How can an antibody grip a surface built largely of loops, where charged and polar groups outnumber the few nonpolar side chains? Each polar group it buries gives up water and needs a partner in return. That is the problem posed by this site on an HNH nuclease domain-containing protein from Dictyostelium.

Target: MLKNNYNNKKEQRQKQQQRPRDLKIYINPSGYRKYYDENSKSWKFTHRTVGQRKVGRELYANEVVHHINKDTSDNRYSNLVVLKKNIHEQVHKSSYNESNCCFRCGRGSHWSSSCYASNDIDGNEL

Starting antibody Fv: VH: EVQLVESGGGLIQPGGSLRLSCAASGLTLSGNIMHWVRQAPGKGLEWVSVLFYRGTTSYADSVKGRFTISRNNSKNTLYLQMNSLRAEDTAIYYCARDNNFYFDSWGQGTLVTVSS VL: DIQMTQSPSSVSASVGDRVTITCRASQGIYNELAWYQQKPGKAPQLLIYAASTLQSGVPPRFSGSGSGTDFTLTITSLQPEDFASYYCQQGYDGDPLTFGGGTKVEIK

In silico complex, binder last:
Amino acid sequence: MLKNNYNNKKEQRQKQQQRPRDLKIYINPSGYRKYYDENSKSWKFTHRTVGQRKVGRELYANEVVHHINKDTSDNRYSNLVVLKKNIHEQVHKSSYNESNCCFRCGRGSHWSSSCYASNDIDGNEL
Amino acid sequence: EVQLVESGGGLIQPGGSLRLSCAASGLTLSGNIMHWVRQAPGKGLEWVSVLFYRGTTSYADSVKGRFTISRNNSKNTLYLQMNSLRAEDTAIYYCARDNNFYFDSWGQGTLVTVSS
Amino acid sequence: DIQMTQSPSSVSASVGDRVTITCRASQGIYNELAWYQQKPGKAPQLLIYAASTLQSGVPPRFSGSGSGTDFTLTITSLQPEDFASYYCQQGYDGDPLTFGGGTKVEIK
């Protein structure tokens, strides 16, 4: 997950117990939370990091992480789902809720948990 | 320096209502994720509620429907409206800042006692 | 809900002792665990986050270890100011955030 990105270093103050001084967090104009990852020396989106944890791998270029309740500050595990970009576009068009489409293939006939499709609604191999 | 100062606790009868306040300085509530966490006397810590800075709220099952978290951005103050209070709501209530799911700043707490 | 089971509930110790406190999660939480110190009459303070990263200002005698389900807080040479209660907290998904039952470290 977020790998101790609230890292910090000590200034010479004696055991200053108190506050993290070195947490680097930025909220972009669209409301997405970013943090500075000391290992990669780069800023990363919190929601994409949580999405990668959910799928157990790095995200592909055609994947996005969707906030189910559309609140971009709510990066709880249960509020994020990794979608292919074409399915994400479908979700935005359909006034999303769980009854509108399968998050795996994009069809309105079943849930993603029951999806046996070999291709998504646009014909891309799954 | 971040400071969080709770107030509004006191003695109340079961079924009563109380509103807690948490005045913040050194941080802006509209850019932070804030929680209420409580601690019954002699017991451990229990999460109560969260307010995300874009407005989503969530509540522990034990308080859902009775408590409401909110804020006033111009006063930089977080609130917990507590209705239909029960004896098991007796606790010290803390407000706390969430920084990636860890509470890096806490207020001193305010005691709520619900007793006949 | 992710249940956090903390042990022991209390420990009696002397200055200079090594103290070990354990915390077990009811499911895997990777390294998403924090430790808090709470002195009597005071609010908790963050001590360790991400299982093993010391918060700024925390003395190096404190250490955290573990991942998955089993986590440990160790104080290698107990000092007078370390007599307090300690709580673990999982930060894995936030639905809800949950704490261990606490460990009271008392002077012998």

Numbering runs sequentially along each chain, and antibody residues are labelled heavy or light. All structures and outcomes here are computed, and none has been tested experimentally. The starting design has no reliably modelled binding position.

What happens when CDR-L3 gives up a side chain, in light D93G? Result: The change is predicted to strengthen binding and is kept. The antibody now settles into place, with a backbone-to-backbone hydrogen bond between light G93 and target Y77. Glycine's flexibility may permit this close approach.

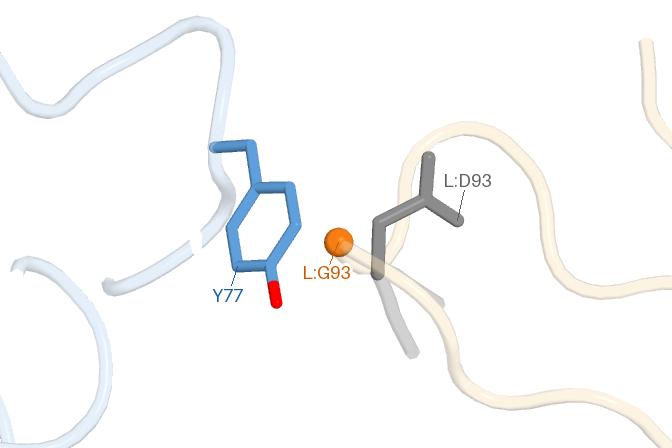
Light D93G beside target Y77, with the old side chain gray, the new one orange and target residues blue. In every panel, a dashed line is a polar contact in that particular model; some don't hold up in repeat predictions, and the text doesn't count them.

Can histidine stand in for arginine in CDR-H2, as heavy R54H? Result: Binding is predicted to weaken sharply. Arginine lies against target D71 and S73 and hydrogen-bonds to T72 and the S30 backbone. With histidine, shorter and mostly neutral, no dependable complex emerges.

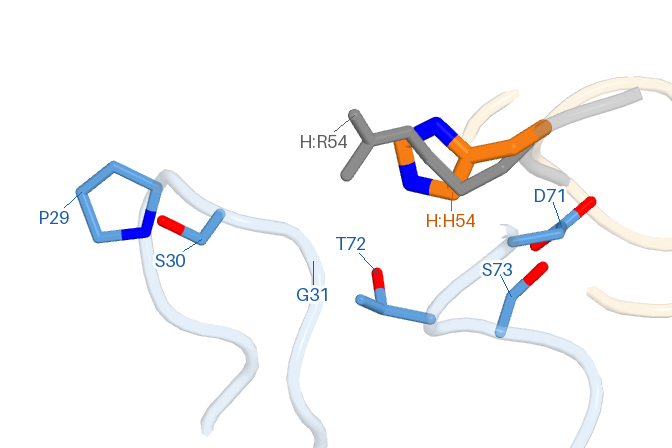
Heavy R54H laid onto the earlier pose, near target S30, D71, T72 and S73.

What does light E32L do in CDR-L1? Result: Predicted binding stays about level, so glutamate remains. Leucine loses the salt bridge to target R53 and the hydrogen bond to Y77, but still rests against R53. New heavy-chain contacts with target R33 and T46 may compensate.

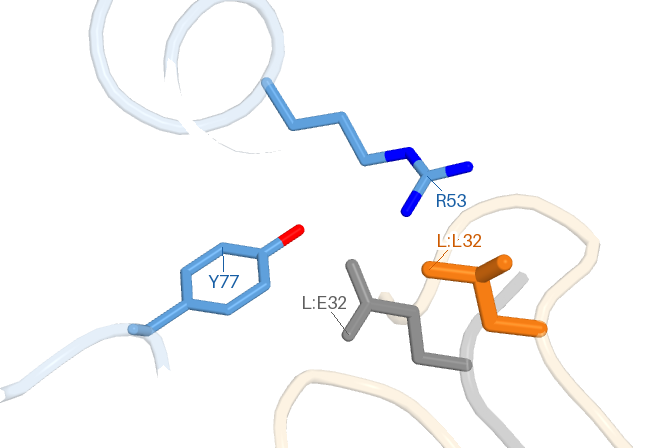
Light E32L with target R53 and Y77.

How does CDR-H3 respond to heavy F101P? Result: The variant is predicted to weaken binding greatly. Phenylalanine presses against target N75 and R76, whereas the proline variant finds no convincing placement. Proline both removes the aromatic surface and constrains the backbone, and either could matter.

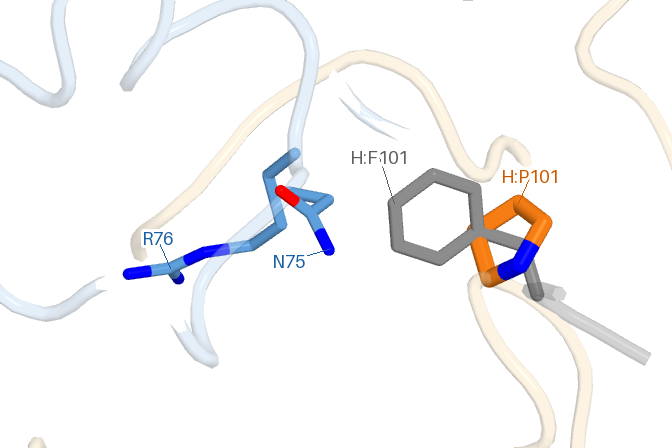
Heavy F101P with target N75 and R76.

What follows from exchanging an acid for an amide in CDR-L3, with light D95Q? Result: This change is predicted to weaken binding. Aspartate forms a salt bridge with target R76 and hydrogen-bonds to the side chain and backbone of S78. Glutamine holds no lasting contact, suggesting that a short, negative group suits this spot.

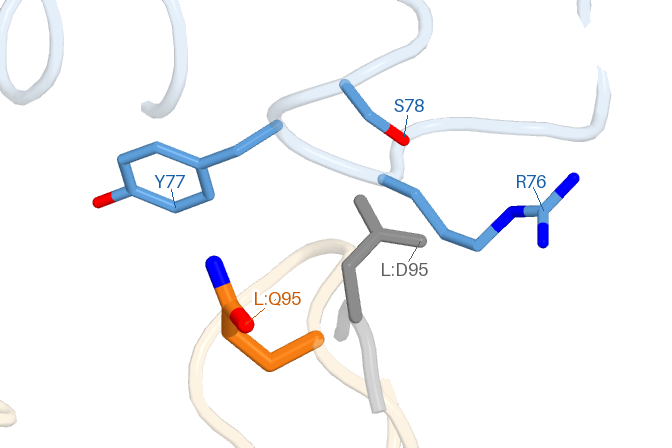
Light D95Q with target R76, Y77 and S78.

Which suits CDR-H2, the ring or the amide of heavy Y53Q? Result: Glutamine is predicted to strengthen binding greatly, and it joins the best design so far. Tyrosine touches target I27 and hydrogen-bonds to the G31 backbone. Glutamine trades these for a hydrogen bond to target R33 and retains the S73 contacts. Its neighbours adjust, with heavy I33 settling against target R33 and S73, so the gain may reflect a better fit of the whole region.

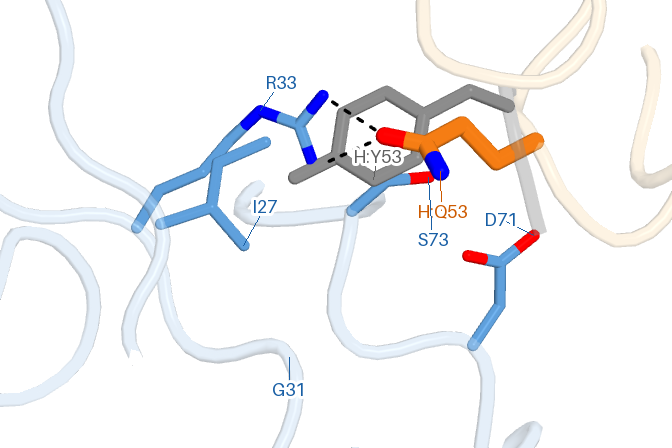
Heavy Y53Q among target I27, G31, R33, D71 and S73.

And if that amide is one carbon shorter, as in heavy Q53N? Result: Asparagine is predicted to weaken binding, so glutamine stays. The shorter side chain hydrogen-bonds to target S73 instead of R33, while contacts shift elsewhere. Reaching R33 appears to matter more than simply offering an amide.

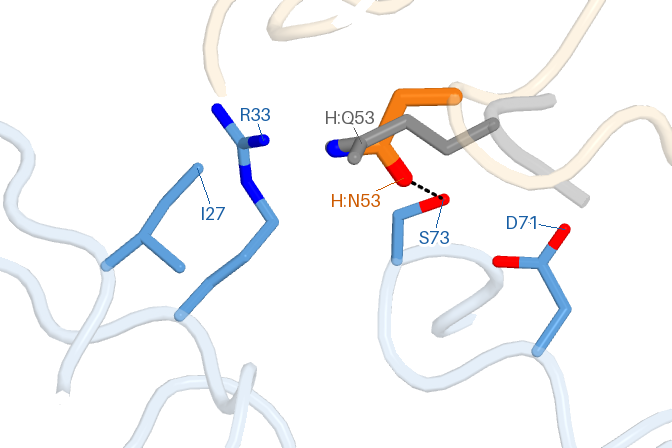
Heavy Q53N with target I27, R33, D71 and S73.

How does a small polar residue fare next door, in heavy R54S? Result: A large weakening of binding is predicted. Arginine now hydrogen-bonds to the target K70 backbone. Serine keeps the D71 contacts but loses that bond, and heavy T56 lets go of target N69. Like histidine, serine lacks arginine's reach and dependable positive charge.

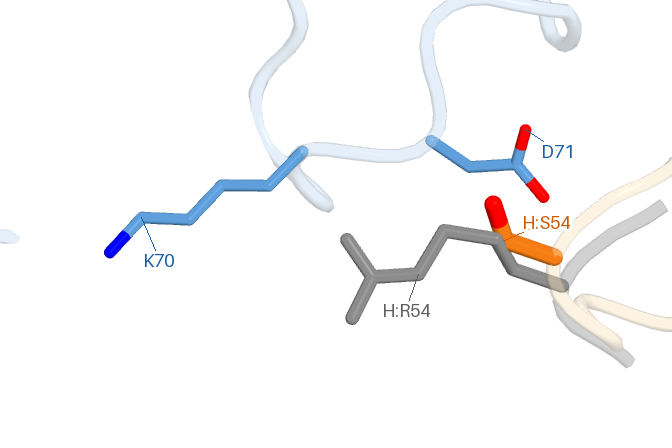
Heavy R54S with target K70 and D71.

What comes of lengthening an acid in CDR-H3, with heavy D98E? Result: The change is predicted to strengthen binding and is carried forward. Neither residue consistently touches the target, so the effect is probably indirect, through loop shape. Heavy N100 now meets target Y35, heavy F101 moves from target R76 to V50, and light S56 gains a hydrogen bond to the target D22 backbone.

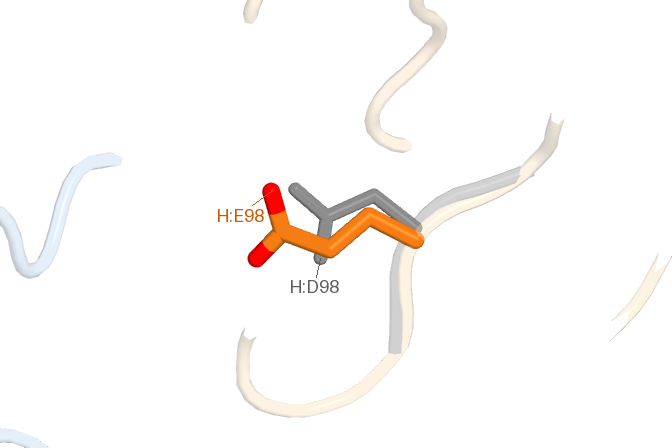
Heavy D98E, with no target residue close enough to draw.

What does adding a side chain in CDR-H1 do, in heavy G31T? Result: Predicted binding hardly moves, and glycine is retained. Both residues hydrogen-bond to target R33 through their own backbone, and threonine's side chain adds no contact.

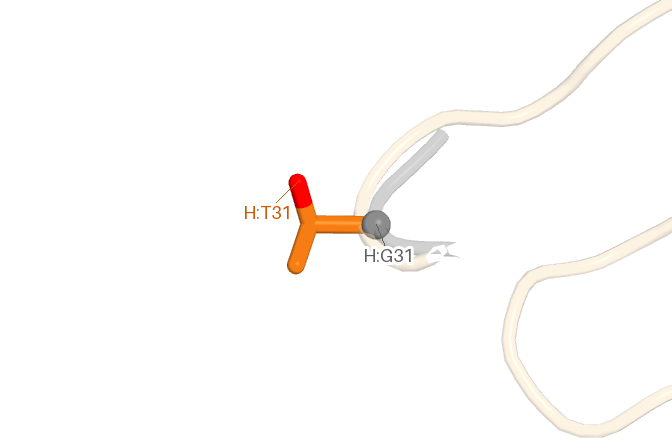
Heavy G31T, with no target residue within drawing range.

What if CDR-H2 trades a ring for a methyl group, in heavy F52A? Result: Alanine is predicted to weaken binding severely. Phenylalanine lies across target S73, D74 and R76, and without it the docking becomes uncertain. Even a polar loop offers backbone and side-chain carbons for a ring to cover, which alanine is probably too small to do.

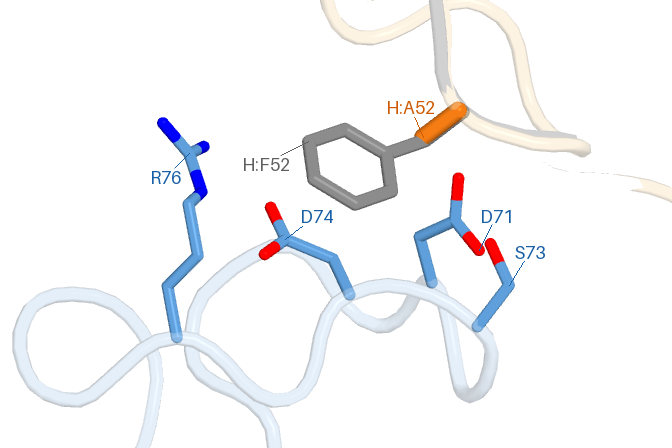
Heavy F52A laid onto the earlier pose, near target D71, S73, D74 and R76.

Where does lysine fall, in heavy R54K? Result: Binding is predicted to be essentially unchanged, and arginine stays. Lysine reproduces the bond to the target K70 backbone and the contacts with D71. Set beside histidine and serine, this suggests that a long, positive side chain is what counts near this acidic residue.

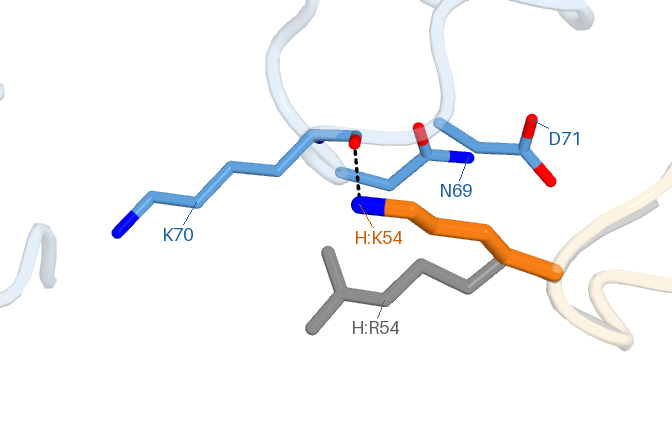
Heavy R54K with target N69, K70 and D71.

What is a framework hydroxyl worth, in light Y49F? Result: The prediction shows little difference, so tyrosine remains. Phenylalanine gives up hydrogen bonds to the backbone of target R21 and D22, but its ring covers both, along with L23. A new backbone bond from light S56 to target R21 may help offset the loss.

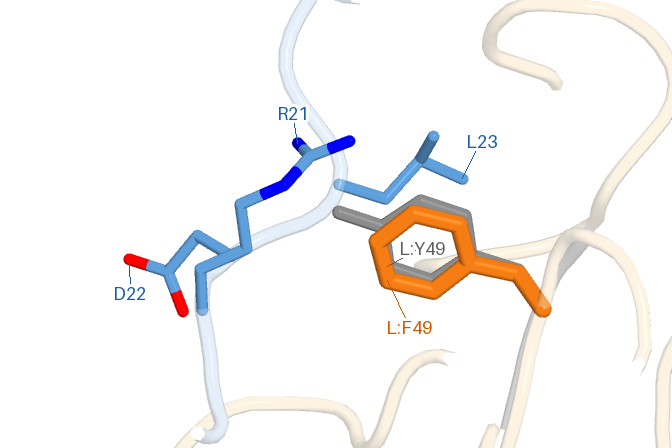
Light Y49F with target R21, D22 and L23.

What does a negative charge in CDR-H1 bring, with heavy N32D? Result: It is predicted to weaken binding and is not kept. Either residue only grazes target R33, and no salt bridge forms. Contacts with target Y35, L23 and P20 disappear elsewhere, though the local contacts do not explain why.

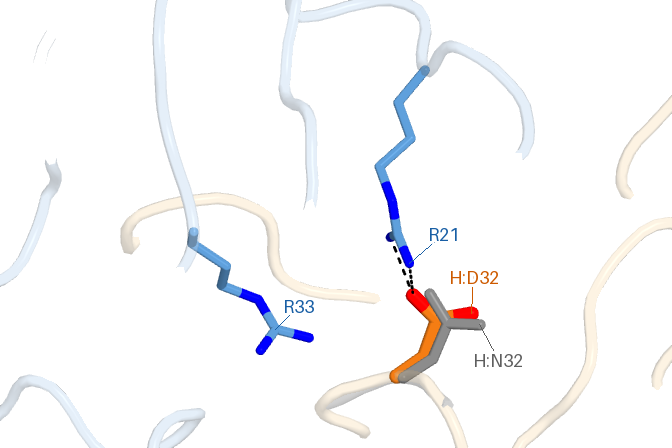
Heavy N32D with target R21 and R33.

The best design overall combines light D93G with heavy Y53Q/D98E. It has a confidently modelled interface and is predicted to bind far better than the start.

Final design: VH: EVQLVESGGGLIQPGGSLRLSCAASGLTLSGNIMHWVRQAPGKGLEWVSVLFQRGTTSYADSVKGRFTISRNNSKNTLYLQMNSLRAEDTAIYYCARENNFYFDSWGQGTLVTVSS VL: DIQMTQSPSSVSASVGDRVTITCRASQGIYNELAWYQQKPGKAPQLLIYAASTLQSGVPPRFSGSGSGTDFTLTITSLQPEDFASYYCQQGYGGDPLTFGGGTKVEIK

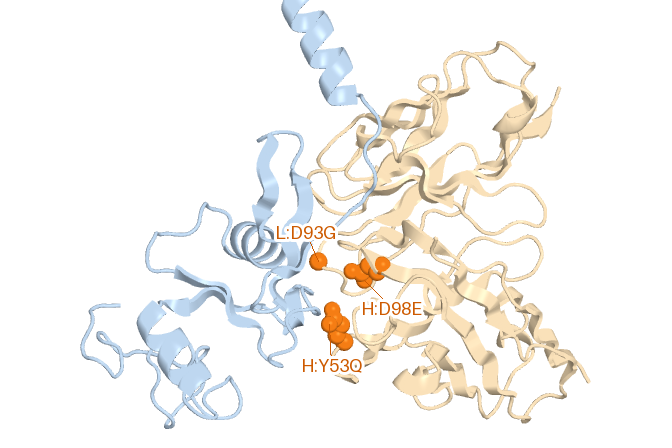
The final complex, with the target pale blue, the antibody pale orange and changed side chains as orange spheres.

What, then, does this target want? Along its loop from K70 to R76, the predictions favor an aromatic ring at heavy 52, a glutamine at heavy 53 that reaches target R33, and arginine or lysine at heavy 54. In CDR-H3 they favor phenylalanine at heavy 101, against target V50 and N75, and glutamate at heavy 98, apparently for loop shape. Around target R76 to S78, they favor glycine at light 93 and aspartate at light 95. Light 49 covers target D22 and L23 with either ring tried, while light 32 and heavy 31 also tolerate the substitutions made.

The predictions argue against shortening the side chains at heavy 52 to 54 from these choices, placing proline at heavy 101, or replacing light D95 with glutamine. They also disfavor aspartate at heavy 32, where a nearby target arginine proves no guarantee of a salt bridge.